Antibody substitutions against ribosomal protein uL29

The surface this antibody Fv covers is largely helical, with exposed hydrophobic side chains set among charged ones. It belongs to large ribosomal subunit protein uL29 from Parachlamydiaceae. None of these binders has been made or tested; their structures and binding effects are all computed.

Target sequence: MYKAKDLRDQSLEELEATYDESCRKLFELQNEFRSQKKRENPHEIKHARKDIARLLTVITEKRRGNQNQTNRG

Starting design: VH: EVKLVESGGGLVQPGGSRKLSCAASGFEFSGYFMAWVRQAPGKGPEWVAFISGSGRAKYYADTVTGRFTISRENAKNTLYLEMSSLRSEDTAMYYCARVDLGLGDDEPEDYWGQGTSVTVSS VL: DVVMTQTPLSLPVSLGDQASISCRSSQSLLLFDGNNLLHWYLQKPGQSPKLLIYKASNRFSGVPDRFSGSGSGTDFTLKISRVEAEDLGVYFCSQTIQFPFTFGGGTKLEIK

This is the structural model for those sequences.
């Protein structure tokens, strides 16, 4: 579980790498269900979605801040 | 501004191959998931393939698995779709899109290119 | 795969009319956090689909308040309170709860 406070201390590059891996994990969990008809693991999928949501919140904040600073000074 | 421009479409015979390109600008391309979405005439859109920002995570619709390959060149801000063993049912407009998985708290992103047409006909 | 079924397929209207479009999914689109991952798009001729409503009821930026979305679980509705000429086109519902993401077959809103 990621805390938003801890995520805000990381660079955009670090956050994007973690986001990429978290989405890969989510796709793997969902693909196991589709290809093998396994039941979803609600705890793993819920945690993956929650982690991704927290990452997106912080990434979006940093992208907005970077856009405001990069070309407007 | 975000801009996505597809190219590489055209007429192809069944069994043939085609490589589509999408030139991206106006954003940090490597930070975003990208996808190809196709739309056959008179039908709803179909997500065909998507790829993570790093290029390490890829997913394909069952209708194209084994025949299509999504890839990206982050240094060139370019997304690709390699299509092989083309069938008449692959005839569609192919759109490049910047992906939002719908899991964030914020308003999702809505950026699609204008599309490139692929027609598979003998 | 989650099947998305839209009705009607064609919806003829006069300008100023109310319009209502239905979307049903073969599985619940409700996430554990209470959001329905159901979205509405409008596609005008020669254009890609454009996002209109996200997560069942939230208007995308720039979308007029005459558009409203409602529903939960498997039954969803898009309403247009007073149809204008710029609203004509094909409407699609879409789900992002489960991969592969899927669209409905579309509803063509047209002048009768």
């Amino acid at each position: 579980m990621y805390k938003a406070k801890d995520l805000r201390d990381q660079s955009l590059e670090e956050l994007e790498a973690t986001y990429d891996e978290s989405c890969r994990k989510l796709f793997e969990l969902q693909n196991e269900f589709r290809s093998q008809k396994k039941r979803e693991n609600p705890h793993e999928i819920k945690h993956a979605r929650k982690d991704i949501a927290r990452l997106l919140t912080v990434i979006t904040e940093k992208r907005r801040g970077n856009q405001n600073q990069t070309n407007r000074g | 501004e975000v801009k996505l421009v597809e190219s590489g479409g055209g007429l192809v015979q069944p069994g043939g191959s085609r490589k589509l390109s999408c030139a991206a600008s106006g954003f940090e391309f490597s930070g975003y998931f990208m996808a190809w979405v196709r739309q056959a005439p008179g039908k709803g859109p179909e997500w065909v393939a998507f790829i993570s920002g790093s290029g390490r995570a890829k997913y394909y619709a069952d209708t194209v698995t084994g025949r299509f390959t999504i890839s990206r060149e982050n240094a060139k801000n370019t997304l690709y779709l390699e299509m092989s063993s083309l069938r008449s049912e692959d005839t569609a407009m192919y759109y490049c899109a910047r992906v939002d998985l719908g899991l964030g708290d914020d308003e999702p992103e809505d950026y699609w290119g204008q599309g490139t047409s692929v027609t598979v006909s003998s | 795969d989650v099947v998305m079924t839209q009705t009607p397929l064609s919806l003829p209207v006069s300008l100023g009319d109310q319009a209502s479009i239905s979307c049903r999914s073969s599985q619940s689109l409700l996430l554990f956090d209470g959001n329905n991952l159901l979205h509405w798009y409008l596609q005008k001729p020669g254009q890609s689909p454009k996002l209109l409503i996200y997560k069942a009821s939230n208007r995308f930026s720039g979308v007029p308040d005459r558009f409203s979305g409602s529903g939960s679980g498997t039954d969803f509705t898009l309403k247009i309170s007073r149809v204008e000429a710029e609203d004509l086109g094909v409407y699609f519902c879409s789900q992002t709860i489960q991969f592969p993401f899927t669209f409905g077959g579309g509803t063509k809103l047209e002048i009768k």

Numbering runs sequentially along each chain. Binder residues carry VH or VL, and residues without a chain name belong to the target. Each variant is compared with its parent, the best design so far.

What does VH F50Q/Y59R/G104L do to predicted binding? It brings a decline, so the starting design remains the parent. In CDR-H2, VH F50 rests against F27, while VH Y59 lies along N31 and hydrogen bonds to R34. VH G104 in CDR-H3 only grazes L56. The variant cannot be placed reliably, but losing both rings and bringing an arginine near R34 are plausible costs.

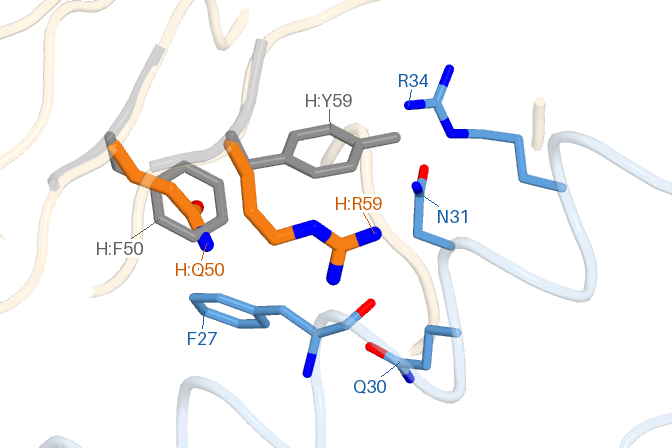
VH Y59R and F50Q are overlaid on the parent's pose near F27, N31 and R34, with old side chains gray, new ones orange and target residues blue. Only one of the repeated predictions is pictured each time, with dashes for its possible hydrogen bonds; the description keeps to bonds found in a majority of the models.

Is VH S52H/G53Y tolerated without loss of affinity? No, predicted affinity drops, and the parent stays. Both original CDR-H2 residues hydrogen bond to D20, the glycine through its backbone. No dependable model of the variant's complex emerges. Bulky rings may keep this turn from approaching the aspartate.

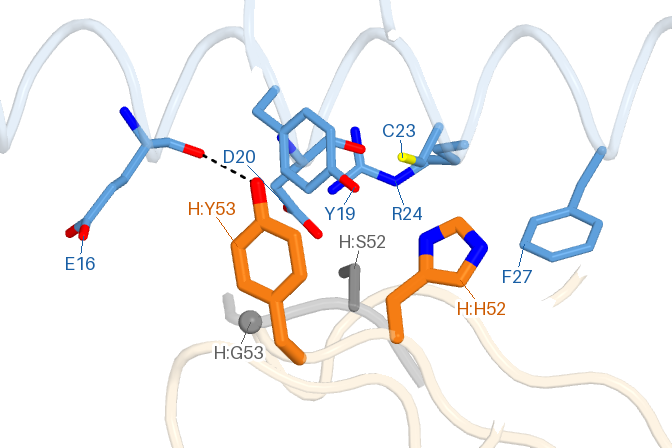
VH G53Y and S52H are shown with Y19, D20, C23 and R24.

How does VH F33W with VL I97L affect binding strength? Modelled strength increases, and this variant becomes the parent. In CDR-H1, VH F33 covers C23 and F27. The larger tryptophan keeps both, reaches R24 and hydrogen bonds to D20. In CDR-L3, VL L97 retains the backbone bond to R49, adds one to Q30 and leans on R49. Elsewhere, VL F101 meets F27, and VH Y59 trades R34 for the backbone of R24. Fuller coverage of the helices probably helps, though either substitution could be responsible.

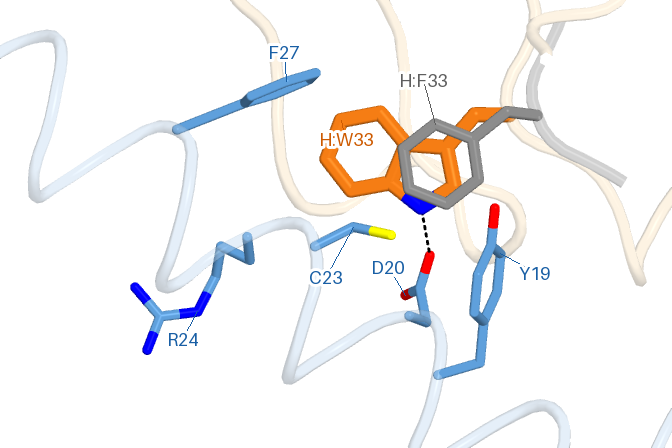
VH F33W is shown with D20, C23, R24 and F27.

Briefly, what is the expected effect of VH G31L with VL F32S/Q98M? It is expected to enhance binding, and all three substitutions are carried forward. VH G31 in CDR-H1 offers only a backbone bond to R63. Leucine settles among Y19, L56, I59 and R63, with its backbone bonded to Y19. In CDR-L1, VL S32 touches P42 where the phenylalanine met R49 and K50. In CDR-L3, VL M98 lies against R34, replacing the glutamine's bond to E40.

The binder shifts, so that VH E28 and VH S30 engage R63 in place of VH Y32, and VH W33 loses its bond to D20. Covering a hydrophobic patch with leucine is an attractive explanation, but the accompanying changes prevent assigning credit.

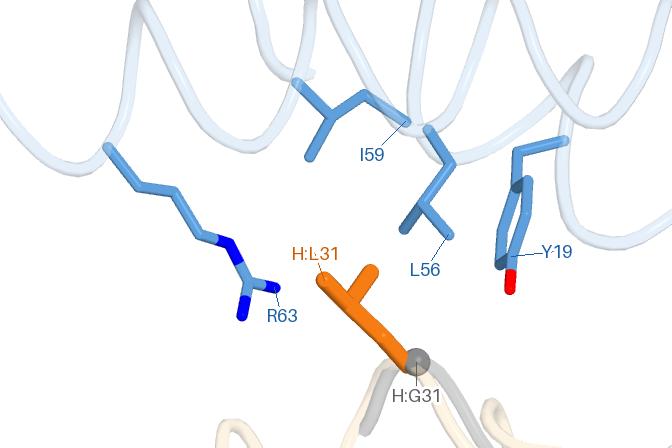
VH G31L is shown with Y19, L56, I59 and R63, with the old binder laid onto the new pose.

Should VH W33Y/R56K/Y59I be a priority for synthesis? No, predicted binding falls sharply, and the parent is kept. There, VH W33 spans C23, R24 and F27, VH R56 in CDR-H2 pairs with D20, and VH Y59 contacts F27 and the target's E28. The variant's placement is uncertain. Lysine preserves the charge, so shrinking the aromatic cover around F27 seems the likelier problem.

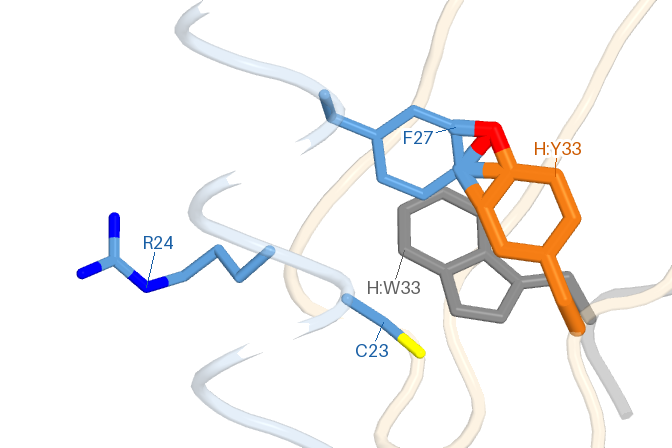
VH W33Y is shown with C23, R24 and F27.

What consequence does VH E28R/S54G with VL M98L have? Essentially none is predicted, so the parent stays. Reversing the charge of VH E28 in CDR-H1 swaps a salt bridge with R63 for one with E16 and leaves a positive charge beside R63. VH G54 in CDR-H2 bonds to D20 through its backbone, standing in for the serine. VL L98 keeps R34 and adds S35. As the binder moves, VH L31 gains E16 but loses L56 and its bond to Y19. Gains and losses appear to cancel.

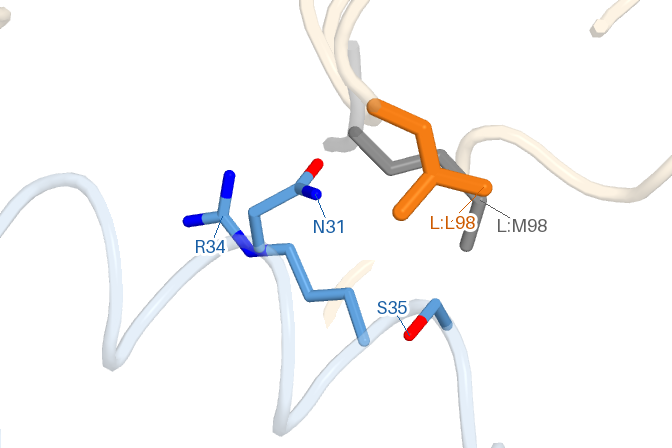
VL M98L is shown with N31, R34 and S35.

Which word describes the modelled effect of VH R56Y/G102D with VL M98Y on binding? Decline, and the substitutions are dropped. VH Y56 only brushes D20, where arginine formed a salt bridge. VH D102 in CDR-H3 keeps the glycine's backbone bond to R49, adding a salt bridge there and a hydrogen bond to Q30. VL Y98 meets E32 instead of R34, and the pose changes. The lost charge pair may matter, but with other contacts gained, the decline has no clear explanation.

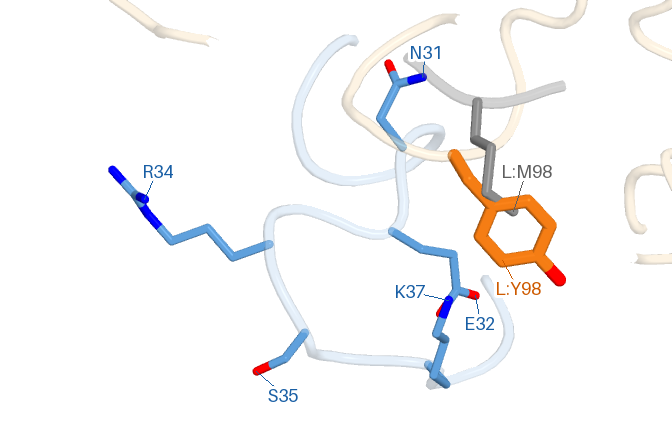
VL M98Y is shown with N31, E32, R34 and S35.

Can the binder take VH E28T with VL F99H/F101Y and keep its affinity? No, a large loss is predicted, and the parent stands. Threonine lacks the charge that pairs VH E28 with R63. In CDR-L3, histidine replaces VL F99, which lies on F27 and N31, while VL F101 has no lasting contact in the parent. With no trustworthy pose for the variant, the missing charge and reduced hydrophobic surface are only possible causes.

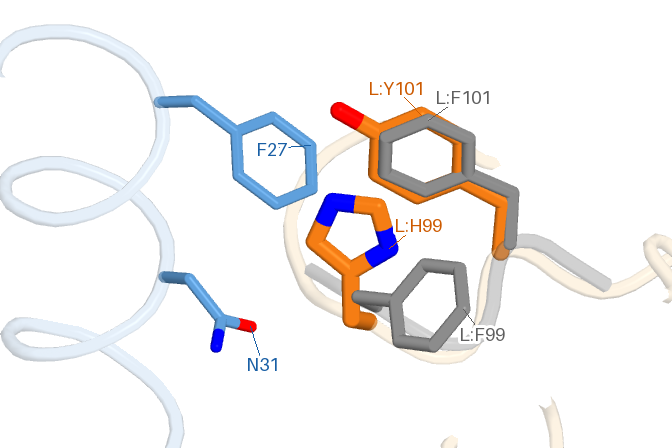
VL F99H and F101Y are overlaid on the parent's pose beside F27 and N31.

What impact does VL L31N/S32M/L97Q have on binding strength? Computed strength is about the same, and the parent is retained. In CDR-L1, neither VL L31 nor VL N31 holds a steady contact, while VL M32 adds E40 to the serine's contact with P42. VL Q97 skims Q30, replacing a leucine that is by now disengaged. VL D33 gains a salt bridge to R49. These additions may be too exposed to solvent to contribute much.

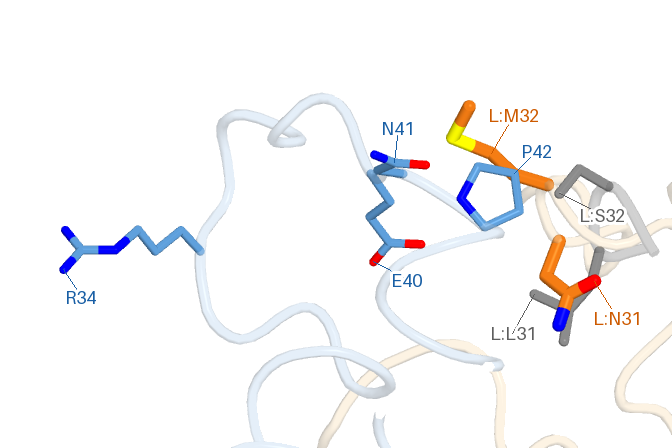
VL S32M and L31N are shown with R34, E40 and P42.

In short, what should be expected of VH W33F with VL S32F/D33E? It is expected to diminish binding greatly, so it is set aside. Both phenylalanines restore starting residues, replacing VH W33 over C23, R24 and F27, and VL S32 beside P42. VL D33 in CDR-L1 has no stable partner in the parent. The variant's binding mode is unresolved, although the loss is consistent with a preference for tryptophan's broad ring.

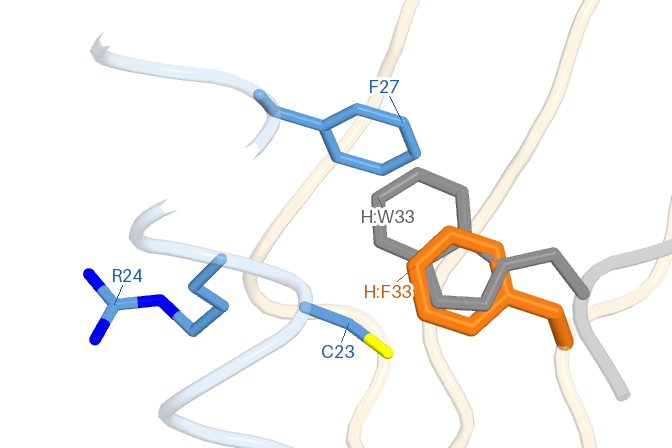
VH W33F is shown with C23, R24 and F27.

Does VL T96E/F99T/F101Y deserve priority among binders to make? Yes, predicted binding rises, making this the new parent. All three substitutions lie in CDR-L3. VL T99 gives up the phenylalanine's contact with F27, but sits against N31 and E32 and bonds to the backbones of E32 and K37. VL Y101, replacing a disengaged phenylalanine, hydrogen bonds to N31, R39 and the backbone of Q30. VL E96 just reaches R39, where threonine had no steady contact. Hydroxyl groups plausibly suit this polar stretch. Since VL F101Y also appears in an earlier losing variant, its value may depend on its neighbors.

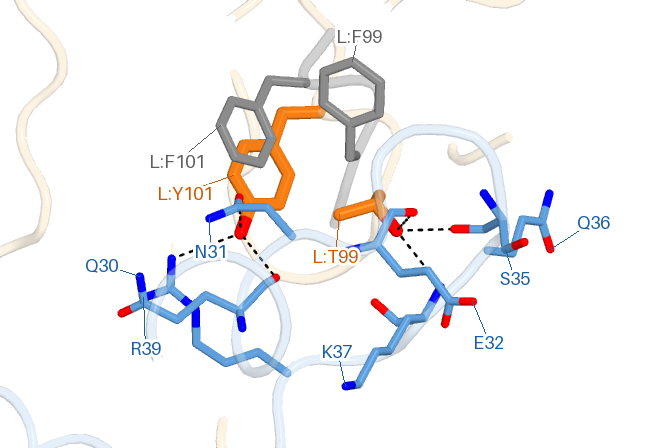
VL F99T and F101Y are shown with Q30, N31, E32, K37 and R39, with the old binder laid onto the new pose.

What follows for binding from VH W33F/L101F? It becomes much weaker in the prediction, and the parent stays. VH F33 keeps C23 and F27 but loses R24. In CDR-H3, VH F101 contacts L26 and F27 where leucine touched C23, and the backbone bond to R49 survives. The binder shifts, and VH L31 leaves L56. Shrinking one side chain while enlarging another probably disturbs their shared fit around C23.

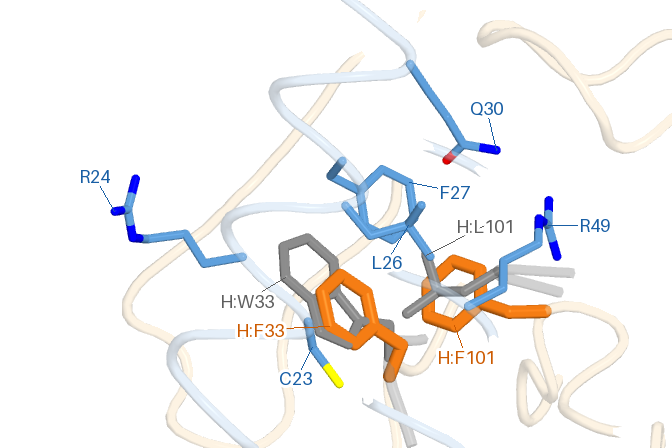
VH L101F and W33F are shown with C23, R24, L26, F27 and R49.

What verdict sums up the predicted effect of VH S30D with VL P100G/Y101Q? Improvement, and the variant takes over as parent. In CDR-H1, VH D30 turns the serine's hydrogen bond with R63 into a salt bridge, despite lying near the negative E16. In CDR-L3, VL G100, like the proline, has no persistent contact, and VL Q101 gives up the tyrosine's bonds as the pose changes. The new charge pair or a more flexible loop may outweigh that loss, but the contacts cannot settle which.

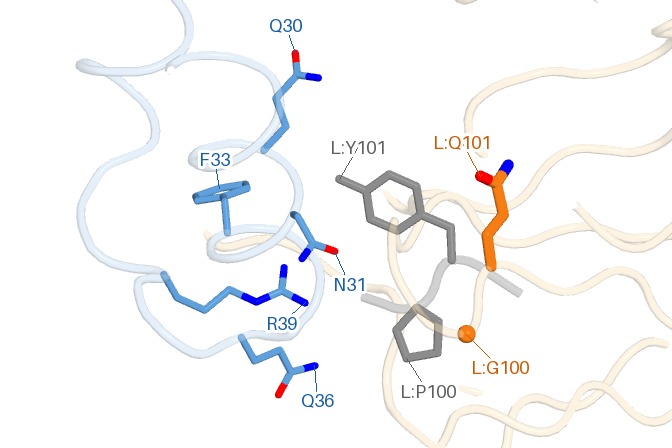
VL Y101Q and P100G are shown with Q30, N31, F33 and R39.

Is affinity preserved with VH G53T and VL Q101Y? No, modelled affinity falls, and neither is adopted. VH T53 hydrogen bonds to D20, which the parent's glycine does not, while the restored VL Y101 is as disengaged as the glutamine. These contacts do not explain the loss. The CDR-H2 turn may prefer backbone angles that glycine adopts more easily.

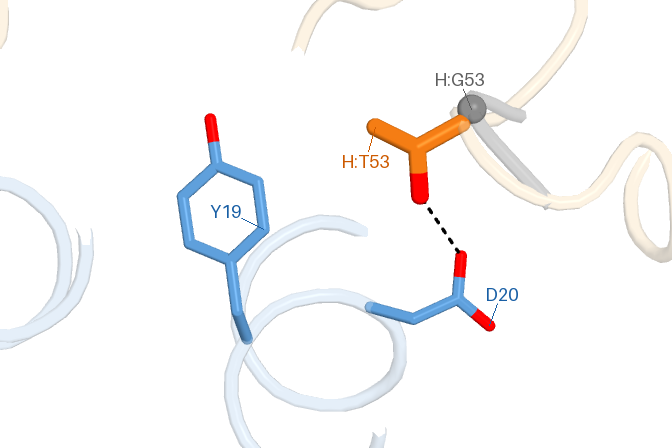
VH G53T is shown with Y19 and D20.

How does binding strength respond to VH G53T/G104P with VL Q101Y? It is predicted to decrease steeply, leaving the parent in place. VH T53 again bonds to D20, and VL Y101 merely grazes R34. VH P104 meets K46, R49 and K50, where glycine had no steady contact, and VL E96 pairs with R49. However, R49 loses its backbone bonds from VH L101 and VH G102, and its contact with VH L103. Proline is the only difference from the preceding variant, which suggests that its rigid ring adds a penalty by distorting CDR-H3.

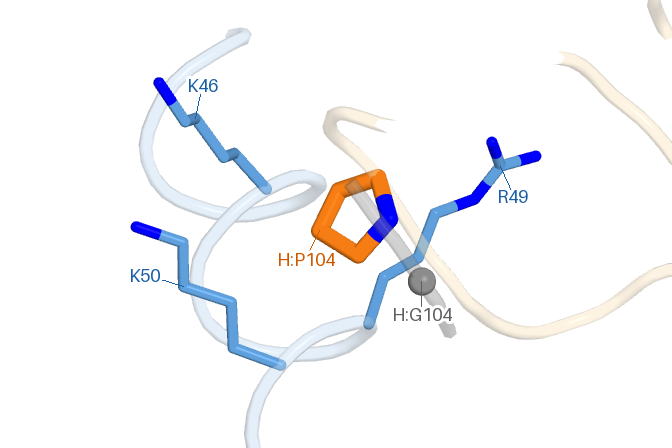
VH G104P is shown with K46, R49 and K50, with the old binder laid onto the new pose.

Put briefly, what does VH G53T/A57T with VL L30V do? It is expected to diminish binding, so the parent is unchanged. VH T53 adds its bond to D20, and VH T57 in CDR-H2 rests on R24 as alanine does. Neither VL L30 nor VL V30 in CDR-L1 engages the target steadily. The contacts again reveal no cause, but VH G53T recurs in these declines and is the natural suspect, though never tried alone.

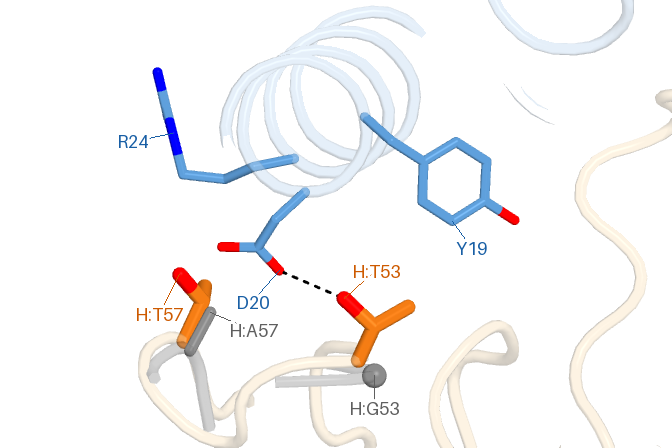
VH A57T and G53T are shown with Y19, D20 and R24.

Is VH W33D/A57D with VL S28Y worth prioritizing? No, computed binding falls far below that of the parent, which is kept. Aspartates replace VH W33 over C23, R24 and F27, and VH A57 against R24. VL S28 in CDR-L1 has no regular contact to lose. The variant finds no convincing pose. Any attraction to R24 is probably too little to repay losing the ring and placing charge against a hydrophobic patch.

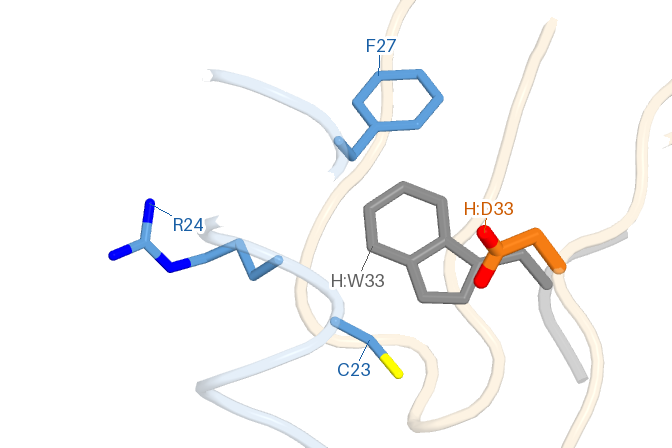
VH W33D is overlaid on the parent's pose beside C23, R24 and F27.

The best design overall carries VH S30D/G31L/F33W and VL F32S/T96E/I97L/Q98M/F99T/P100G/F101Q. It is predicted to bind far better than the start, with moderate confidence in the modelled interface.

Final design: VH: EVKLVESGGGLVQPGGSRKLSCAASGFEFDLYWMAWVRQAPGKGPEWVAFISGSGRAKYYADTVTGRFTISRENAKNTLYLEMSSLRSEDTAMYYCARVDLGLGDDEPEDYWGQGTSVTVSS VL: DVVMTQTPLSLPVSLGDQASISCRSSQSLLLSDGNNLLHWYLQKPGQSPKLLIYKASNRFSGVPDRFSGSGSGTDFTLKISRVEAEDLGVYFCSQELMTGQTFGGGTKLEIK

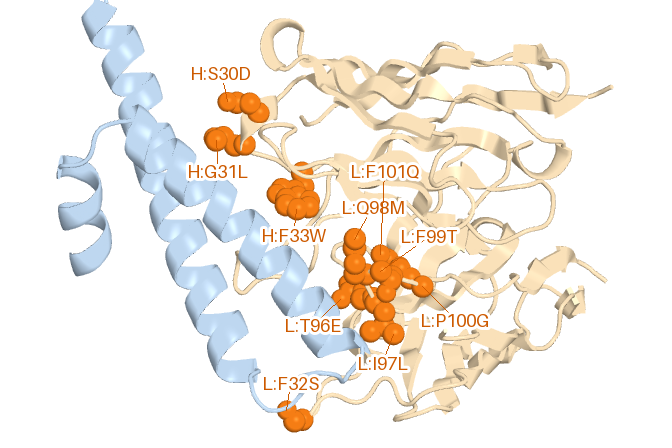
The final complex is shown with the target pale blue, the binder pale orange and side chains that differ from the start as orange spheres.

The predictions favor broad hydrophobic cover of this target's helices, although substitutions come in groups and individual preferences remain inferences. That means tryptophan at VH 33 over C23, R24 and F27, aromatic rings at VH 50 and VH 59 beside F27, leucine at VH 101 against C23, and leucine at VH 31 among Y19, L56 and I59. Around this core, they favor acidic side chains at VH 28 and VH 30 facing R63, small residues at VH 52 to 54 near D20, and a CDR-H3 backbone free to bond with R49. Light-chain contacts vary more with the pose, ending with nonpolar VL L31 on F33 and R39, VL L97 on R34 and VL M98 on F27.

The predictions argue against shrinking or charging VH W33, enlarging VH G53 and putting proline at VH 104. An added hydrogen bond or salt bridge does not by itself promise better predicted binding.